Engineer: A phenylalanine on a helix sits at the centre of this site on the male-specific histamine-binding salivary protein of the tick Rhipicephalus appendiculatus. The binder is a nanobody, numbered sequentially along its chain.

Target: NPTWANEAKLGSYQDAWKSLQQDQNKRYYLAQATQTTDGVWGEEFTCVSVTAEKIGKKKLNATILYKNKHLTDLKESHETITVWKAYDYTTENGIKYETQGTRTQTFEDVFVFSDYKNCDVIFVPKERGSDEGDYELWVSEDKIDKIPDCCKFTMAYFAQQQEKTVRNVYTDSSCKPAPAQN

Starting nanobody: QVQLVESGGGLVQPGGSLRLSCAASGRILIFSSNYVLAWFRQAPGQGLEAVATINQKDGSRYYADSVKGRFTISRDNSKNTLYLQMNSLRAEDTAVYYCAALKDGYIVKLYWGQGTLVTVSS

Modelled complex:
Amino acid sequence: NPTWANEAKLGSYQDAWKSLQQDQNKRYYLAQATQTTDGVWGEEFTCVSVTAEKIGKKKLNATILYKNKHLTDLKESHETITVWKAYDYTTENGIKYETQGTRTQTFEDVFVFSDYKNCDVIFVPKERGSDEGDYELWVSEDKIDKIPDCCKFTMAYFAQQQEKTVRNVYTDSSCKPAPAQN
Amino acid sequence: QVQLVESGGGLVQPGGSLRLSCAASGRILIFSSNYVLAWFRQAPGQGLEAVATINQKDGSRYYADSVKGRFTISRDNSKNTLYLQMNSLRAEDTAVYYCAALKDGYIVKLYWGQGTLVTVSS
Repeated sequence: NPTWANEAKLGSYQDAWKSLQQDQNKRYYLAQATQTTDGVWGEEFTCVSVTAEKIGKKKLNATILYKNKHLTDLKESHETITVWKAYDYTTENGIKYETQGTRTQTFEDVFVFSDYKNCDVIFVPKERGSDEGDYELWVSEDKIDKIPDCCKFTMAYFAQQQEKTVRNVYTDSSCKPAPAQN
Repeated sequence: QVQLVESGGGLVQPGGSLRLSCAASGRILIFSSNYVLAWFRQAPGQGLEAVATINQKDGSRYYADSVKGRFTISRDNSKNTLYLQMNSLRAEDTAVYYCAALKDGYIVKLYWGQGTLVTVSS
């Protein structure tokens, strides 16, 4: 198991549903990541963000916006989010994303840390059950323009333990979607 | 190649004071505007706790609620040294204290010291 996968020590920072409930009605941005390619977002992705709406018990519909090297405008991905238990935890410490549409892709990510207000650090395993993978820092829209330093320290700390290089994915205000027009 | 070295730890009675120092050497330019400097601590059997930070770009500071009013983070750029003044020490402040520097530039890089032990006991 990764060093942070210790429910007795760190489980209070790793409650997936608690974090998702705090995120309702707010846009979260992918501020930093260690990978440059994603199966849904593509190569050299940037400007990744998510909003979500509750649709059932511990179930959300998510709309993810992103760009990559092949896109001039923000693209949408629609996904169903549920929670799951990773690394023999007794509480749900992970999120499962399932793409909507004709081809379903499933991603099972794990909470490393959440402050339940400003930021989440997420582990994206190379394959199910792997101790190897990538790290992501997600930050609320309220803080994306001045990310709390503790969030950045936490992301860097865990990524560096696995010798992963942290890159900034949120580039500037052009990543923000246009306001709704009446 | 790059080192942060803590000093000033030791045994102190409850209510006492200690001043921790963190000397930076190598390529760490502690006065650079793109660094965030920090003290973390780890008590026996506990996870890491951020104690205090100072952002070199805008001078903003953070303190954990458990240390507010008792601890002060400071720096001396001419000596490339970070400090933590710890007053009104309590038994629960017993921990290994770590100095850290986060470079948030084109590449994000975290530098971390080996730690210094502070024991608060009568």

Analyst: Every structure and binding outcome here is computed rather than measured.

Engineer: Does V36I, in the binder's CDR1, compromise binding?

Analyst: No, it is predicted to match the start, which remains the baseline. Isoleucine adds a methyl group and rests against the target's Asp149 and Phe153, just as valine does.

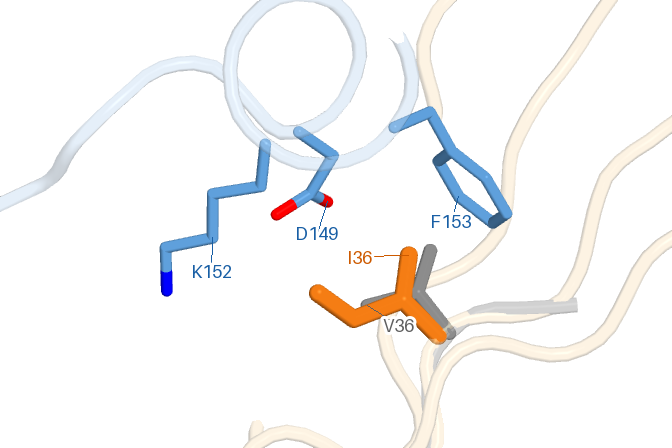
V36I is shown with the old side chain gray, the new one orange, and target Asp149, Lys152 and Phe153 blue. These views use one predicted model apiece and draw its polar contacts as dashes; some don't hold up in repeat predictions, and the text doesn't count them.

Engineer: Claim: N55D, in CDR2, makes a better binder. Agree or disagree?

Analyst: Agree, it is predicted to bind slightly better and becomes the baseline. Binder Asn55 hydrogen-bonds to target Asp149, whereas Asp55 forms a salt bridge with target Lys146, and binder Thr53 takes up the bond to Asp149. These gains may just outweigh the like charge near Asp149 and the lost bridge from binder Asp104 to target Lys152.

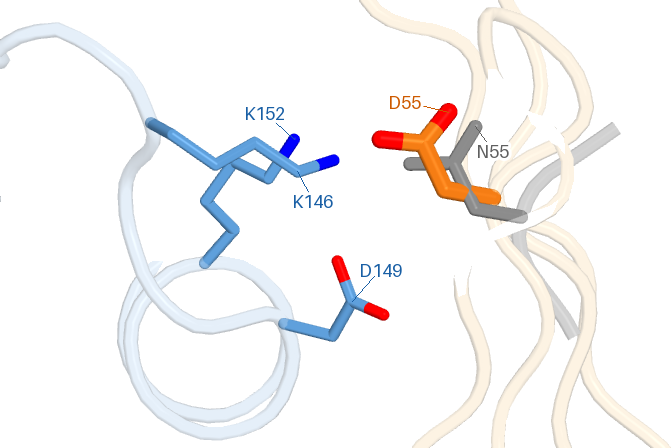
N55D is shown with target Lys146, Asp149 and Lys152.

Engineer: On this baseline, does V36I make the binder less effective?

Analyst: No, slightly more effective in the prediction, so it is kept. Ile36 has the same partners as valine, but binder Asp104 now lies against target Lys152 and recovers their salt bridge. The benefit may therefore be indirect.

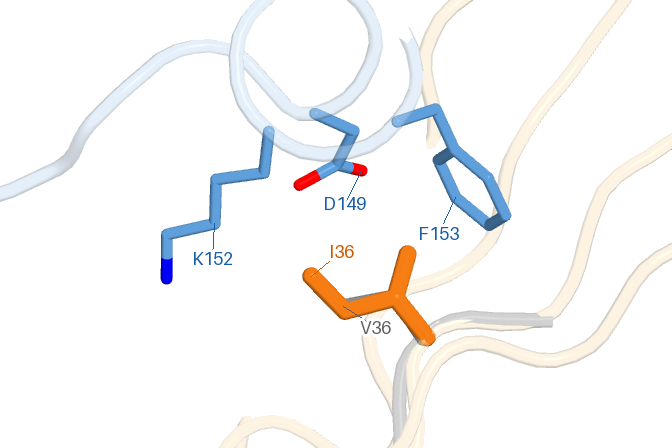
V36I is shown with target Asp149, Lys152 and Phe153.

Engineer: Does A101E, in CDR3, strengthen the hold on the target?

Analyst: No, predicted binding gets far weaker, and the mutation is dropped. Binder Ala101 only grazes target Phe153. A larger, charged side chain may fit badly near that ring, but this candidate has no reliable placement from which to tell.

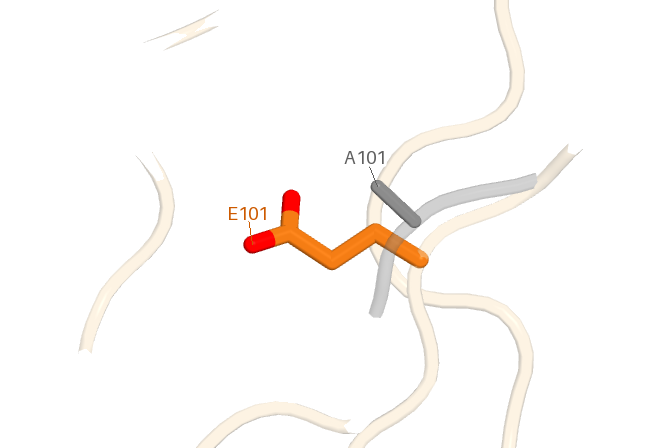
A101E is shown with the old binder laid onto the new pose.

Engineer: Do I36Y in CDR1 and L110Y in CDR3 together compromise binding?

Analyst: Yes, severely by prediction, so the baseline stands. Binder Ile36 and Leu110 both touch target Phe153, and Leu110 also lies against target Ala156 and Tyr157. Tyrosines might crowd this surface, but the pose is uncertain and the pair does not separate their effects.

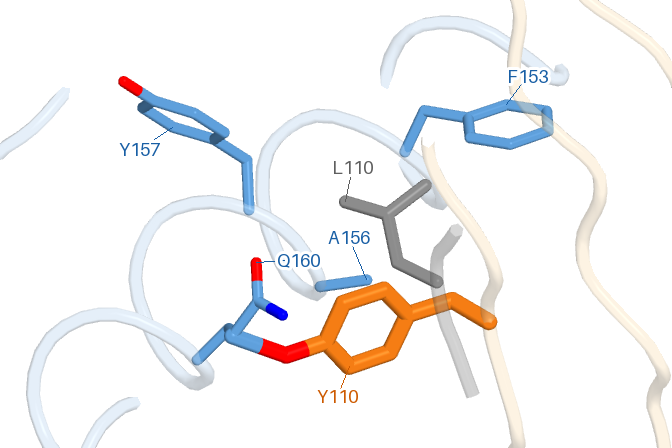
L110Y is shown with target Phe153, Ala156, Tyr157 and Gln160.

Engineer: Claim: I30T in CDR1 with Q56L in CDR2 beats the baseline. Agree or disagree?

Analyst: Agree, modelled binding is better, and both carry forward. Neither position keeps a consistent contact with the target before or after, so the contacts don't explain the gain, and neither mutation can be credited alone.

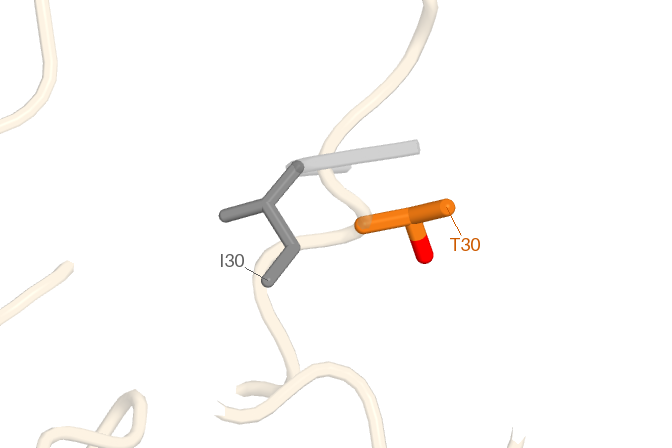
I30T is shown with the old binder laid onto the new pose.

Engineer: Does I36S render the binder less effective?

Analyst: Yes, it is predicted to be less effective, so isoleucine stays. Serine still touches target Phe153 and adds a hydrogen bond to target Asp149, while binder Trp112 leaves target Tyr157. The new bond may not repay the surface lost with so small a side chain.

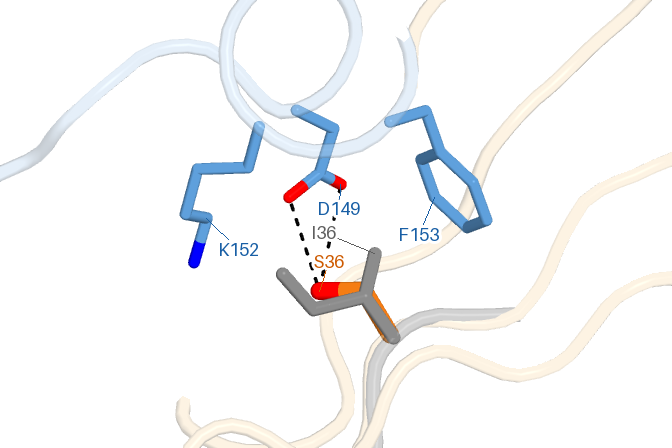
I36S is shown with target Asp149, Lys152 and Phe153.

Engineer: Do D55W in CDR2 and D104W in CDR3 strengthen the hold?

Analyst: No, computed binding is far weaker, and neither is kept. The aspartates' salt bridges to target Lys146 and Lys152 vanish, and binder Asp58 and Ser60 also lose their bonds to Lys146. Binder Trp104 rests against target Gln32 and Lys152, while Trp55 hardly reaches the target. Bulk seems a poor substitute for charge pairing, though each mutation's share is unknown.

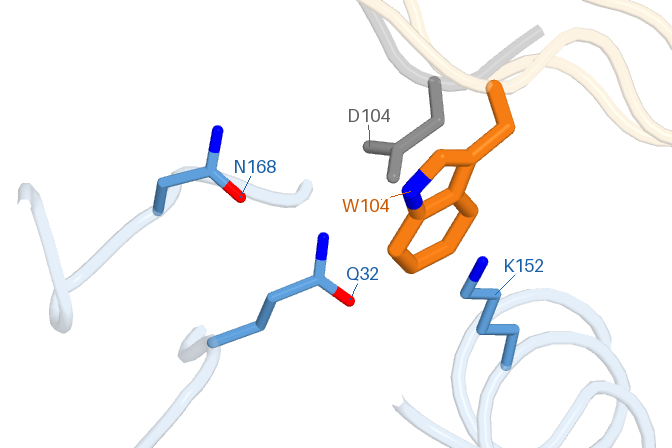
D104W is shown with target Gln32, Lys152 and Asn168.

Engineer: Does Y62N, in CDR2, compromise binding?

Analyst: No, it is expected to match the baseline, which stays unchanged. Binder Tyr62 lies against target Cys150, whereas asparagine only brushes target Asp149, and binder Ser60 loses its bond to target Lys146. The contacts don't show why these losses cost so little.

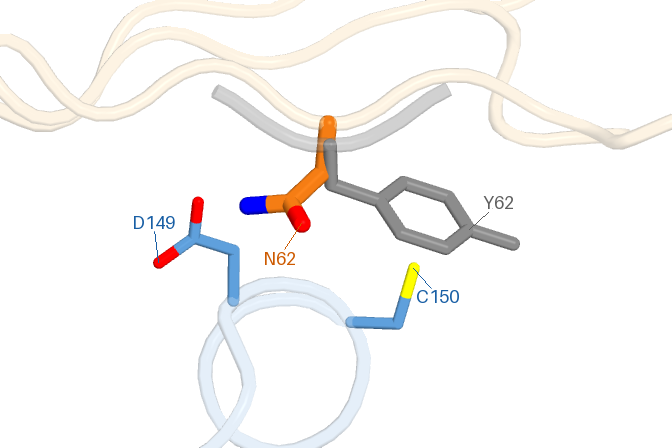
Y62N is shown with target Asp149 and Cys150.

Engineer: Claim: Y106E, in CDR3, gives a better binder. Agree or disagree?

Analyst: Agree, predicted binding is slightly better, making this the baseline. The tyrosine skims target Val166, and glutamate lightly touches target Arg167 as well. Attraction to that positive charge may help, although no salt bridge appears.

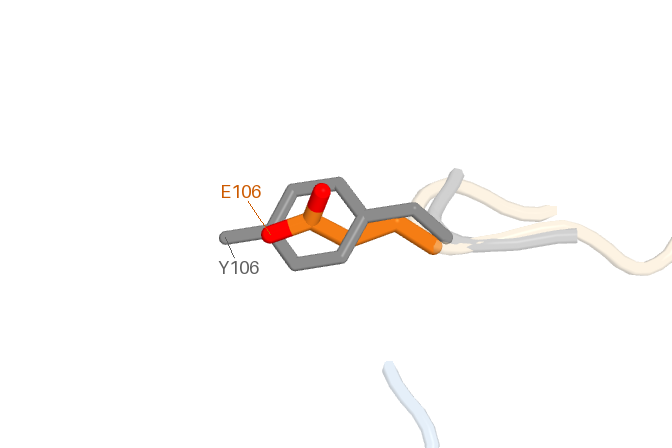
Y106E is shown in close-up.

Engineer: Does K109T, also in CDR3, make the binder less effective?

Analyst: No, about equally effective in the prediction, and lysine stays. Either side chain makes only glancing contact with target Gln160, which may be why the swap matters little.

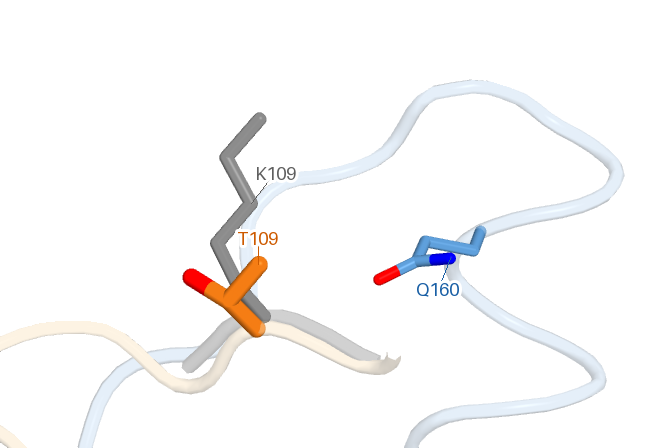
K109T is shown with target Gln160.

Engineer: Does Y62L strengthen the hold?

Analyst: No, modelled binding weakens, so tyrosine stays. Leucine gives up the contact with target Cys150, and binder Ser60 loses its bond to target Lys146. Asparagine has the same losses without a penalty on the earlier baseline, so they alone don't explain this result.

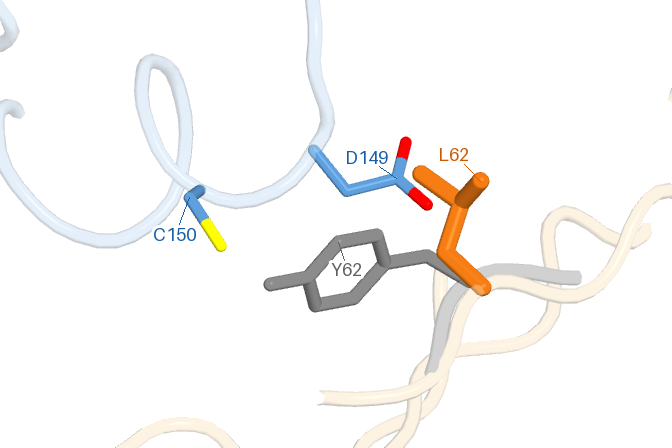
Y62L is shown with target Asp149 and Cys150.

Engineer: Does I36Y by itself compromise binding?

Analyst: No, it is predicted to match the baseline, and is not adopted. Tyrosine keeps the contacts with target Asp149 and Phe153, and both touches and hydrogen-bonds to target Lys152. This suggests that the double-tyrosine candidate suffers from L110Y or from the combination, although the baselines differ.

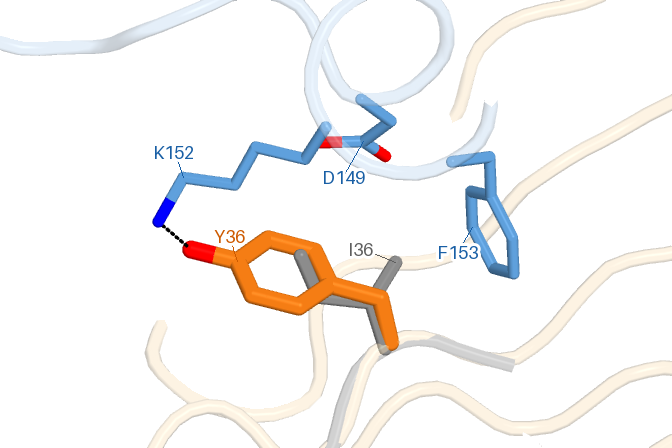
I36Y is shown with target Asp149, Lys152 and Phe153.

Engineer: Claim: I36N improves on the baseline. Agree or disagree?

Analyst: Disagree; computed binding is about equal, so isoleucine remains. Like serine, asparagine hydrogen-bonds to target Asp149 and touches target Phe153, but it may fill the space better. Binder Trp112 regains target Tyr157, while binder Asp104 loses its salt bridge.

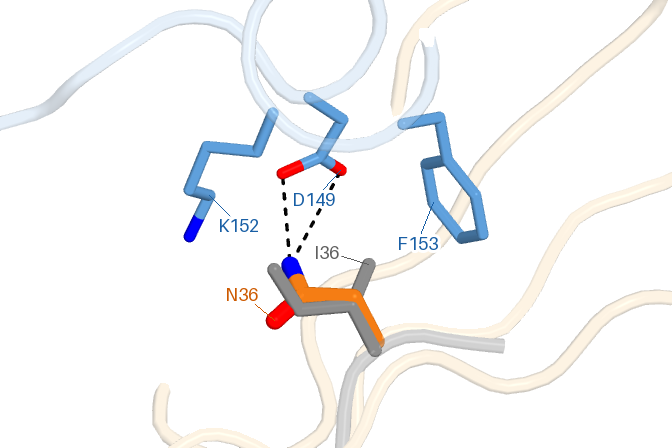
I36N is shown with target Asp149, Lys152 and Phe153.

Engineer: Does D58Q, in CDR2, render the binder less effective?

Analyst: Yes, predicted binding is weaker, and aspartate stays. Glutamine still touches and hydrogen-bonds to target Lys146, but the salt bridge goes, as does binder Ser60's bond to that lysine. The negative charge itself appears to matter.

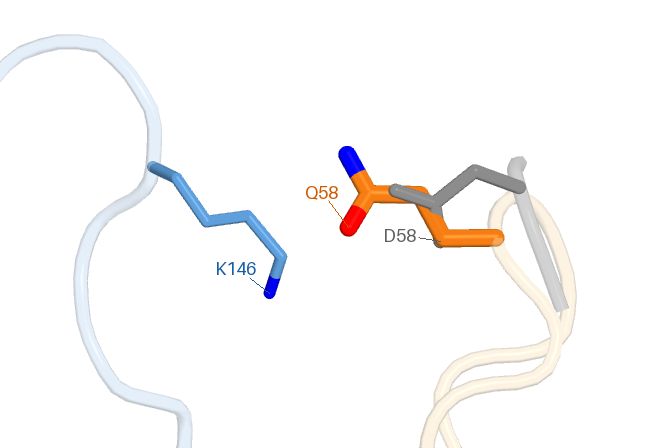
D58Q is shown with target Lys146.

Engineer: Which candidate is best overall?

Analyst: The one carrying I30T, V36I, N55D, Q56L and Y106E. It is predicted to bind far better than the start, with a confidently modelled interface.

Final nanobody: QVQLVESGGGLVQPGGSLRLSCAASGRILTFSSNYILAWFRQAPGQGLEAVATIDLKDGSRYYADSVKGRFTISRDNSKNTLYLQMNSLRAEDTAVYYCAALKDGEIVKLYWGQGTLVTVSS

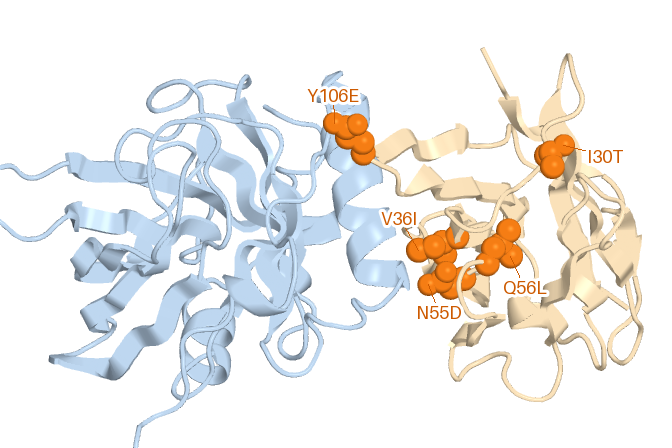
The final complex is shown with the target pale blue, the binder pale orange, and side chains that differ from the start as orange spheres.

Engineer: What does this target want from a binder?

Analyst: The predictions favor a hydrophobic centre flanked by acidic side chains. Binder Ile36, Ala38, Phe40, Ala100, Leu102 and Leu110 surround target Phe153, while binder Leu48 and Leu110 meet target Tyr157. Binder Ile107 and Val108 lie along the target loop at Thr165 and Val166.

Around that centre, they favor aspartates at binder positions 55 and 58 for target Lys146, and at 104 for target Lys152, with a slight benefit from glutamate at 106. Binder position 36 accepts isoleucine, tyrosine or asparagine, and 62 accepts tyrosine or asparagine. Binder Thr30 and Leu56 are favored as a pair, for unclear reasons.

On the binder, the predictions argue against serine at 36, glutamine at 58 and leucine at 62, and most strongly against glutamate at 101, paired tyrosines at 36 and 110, and paired tryptophans at 55 and 104.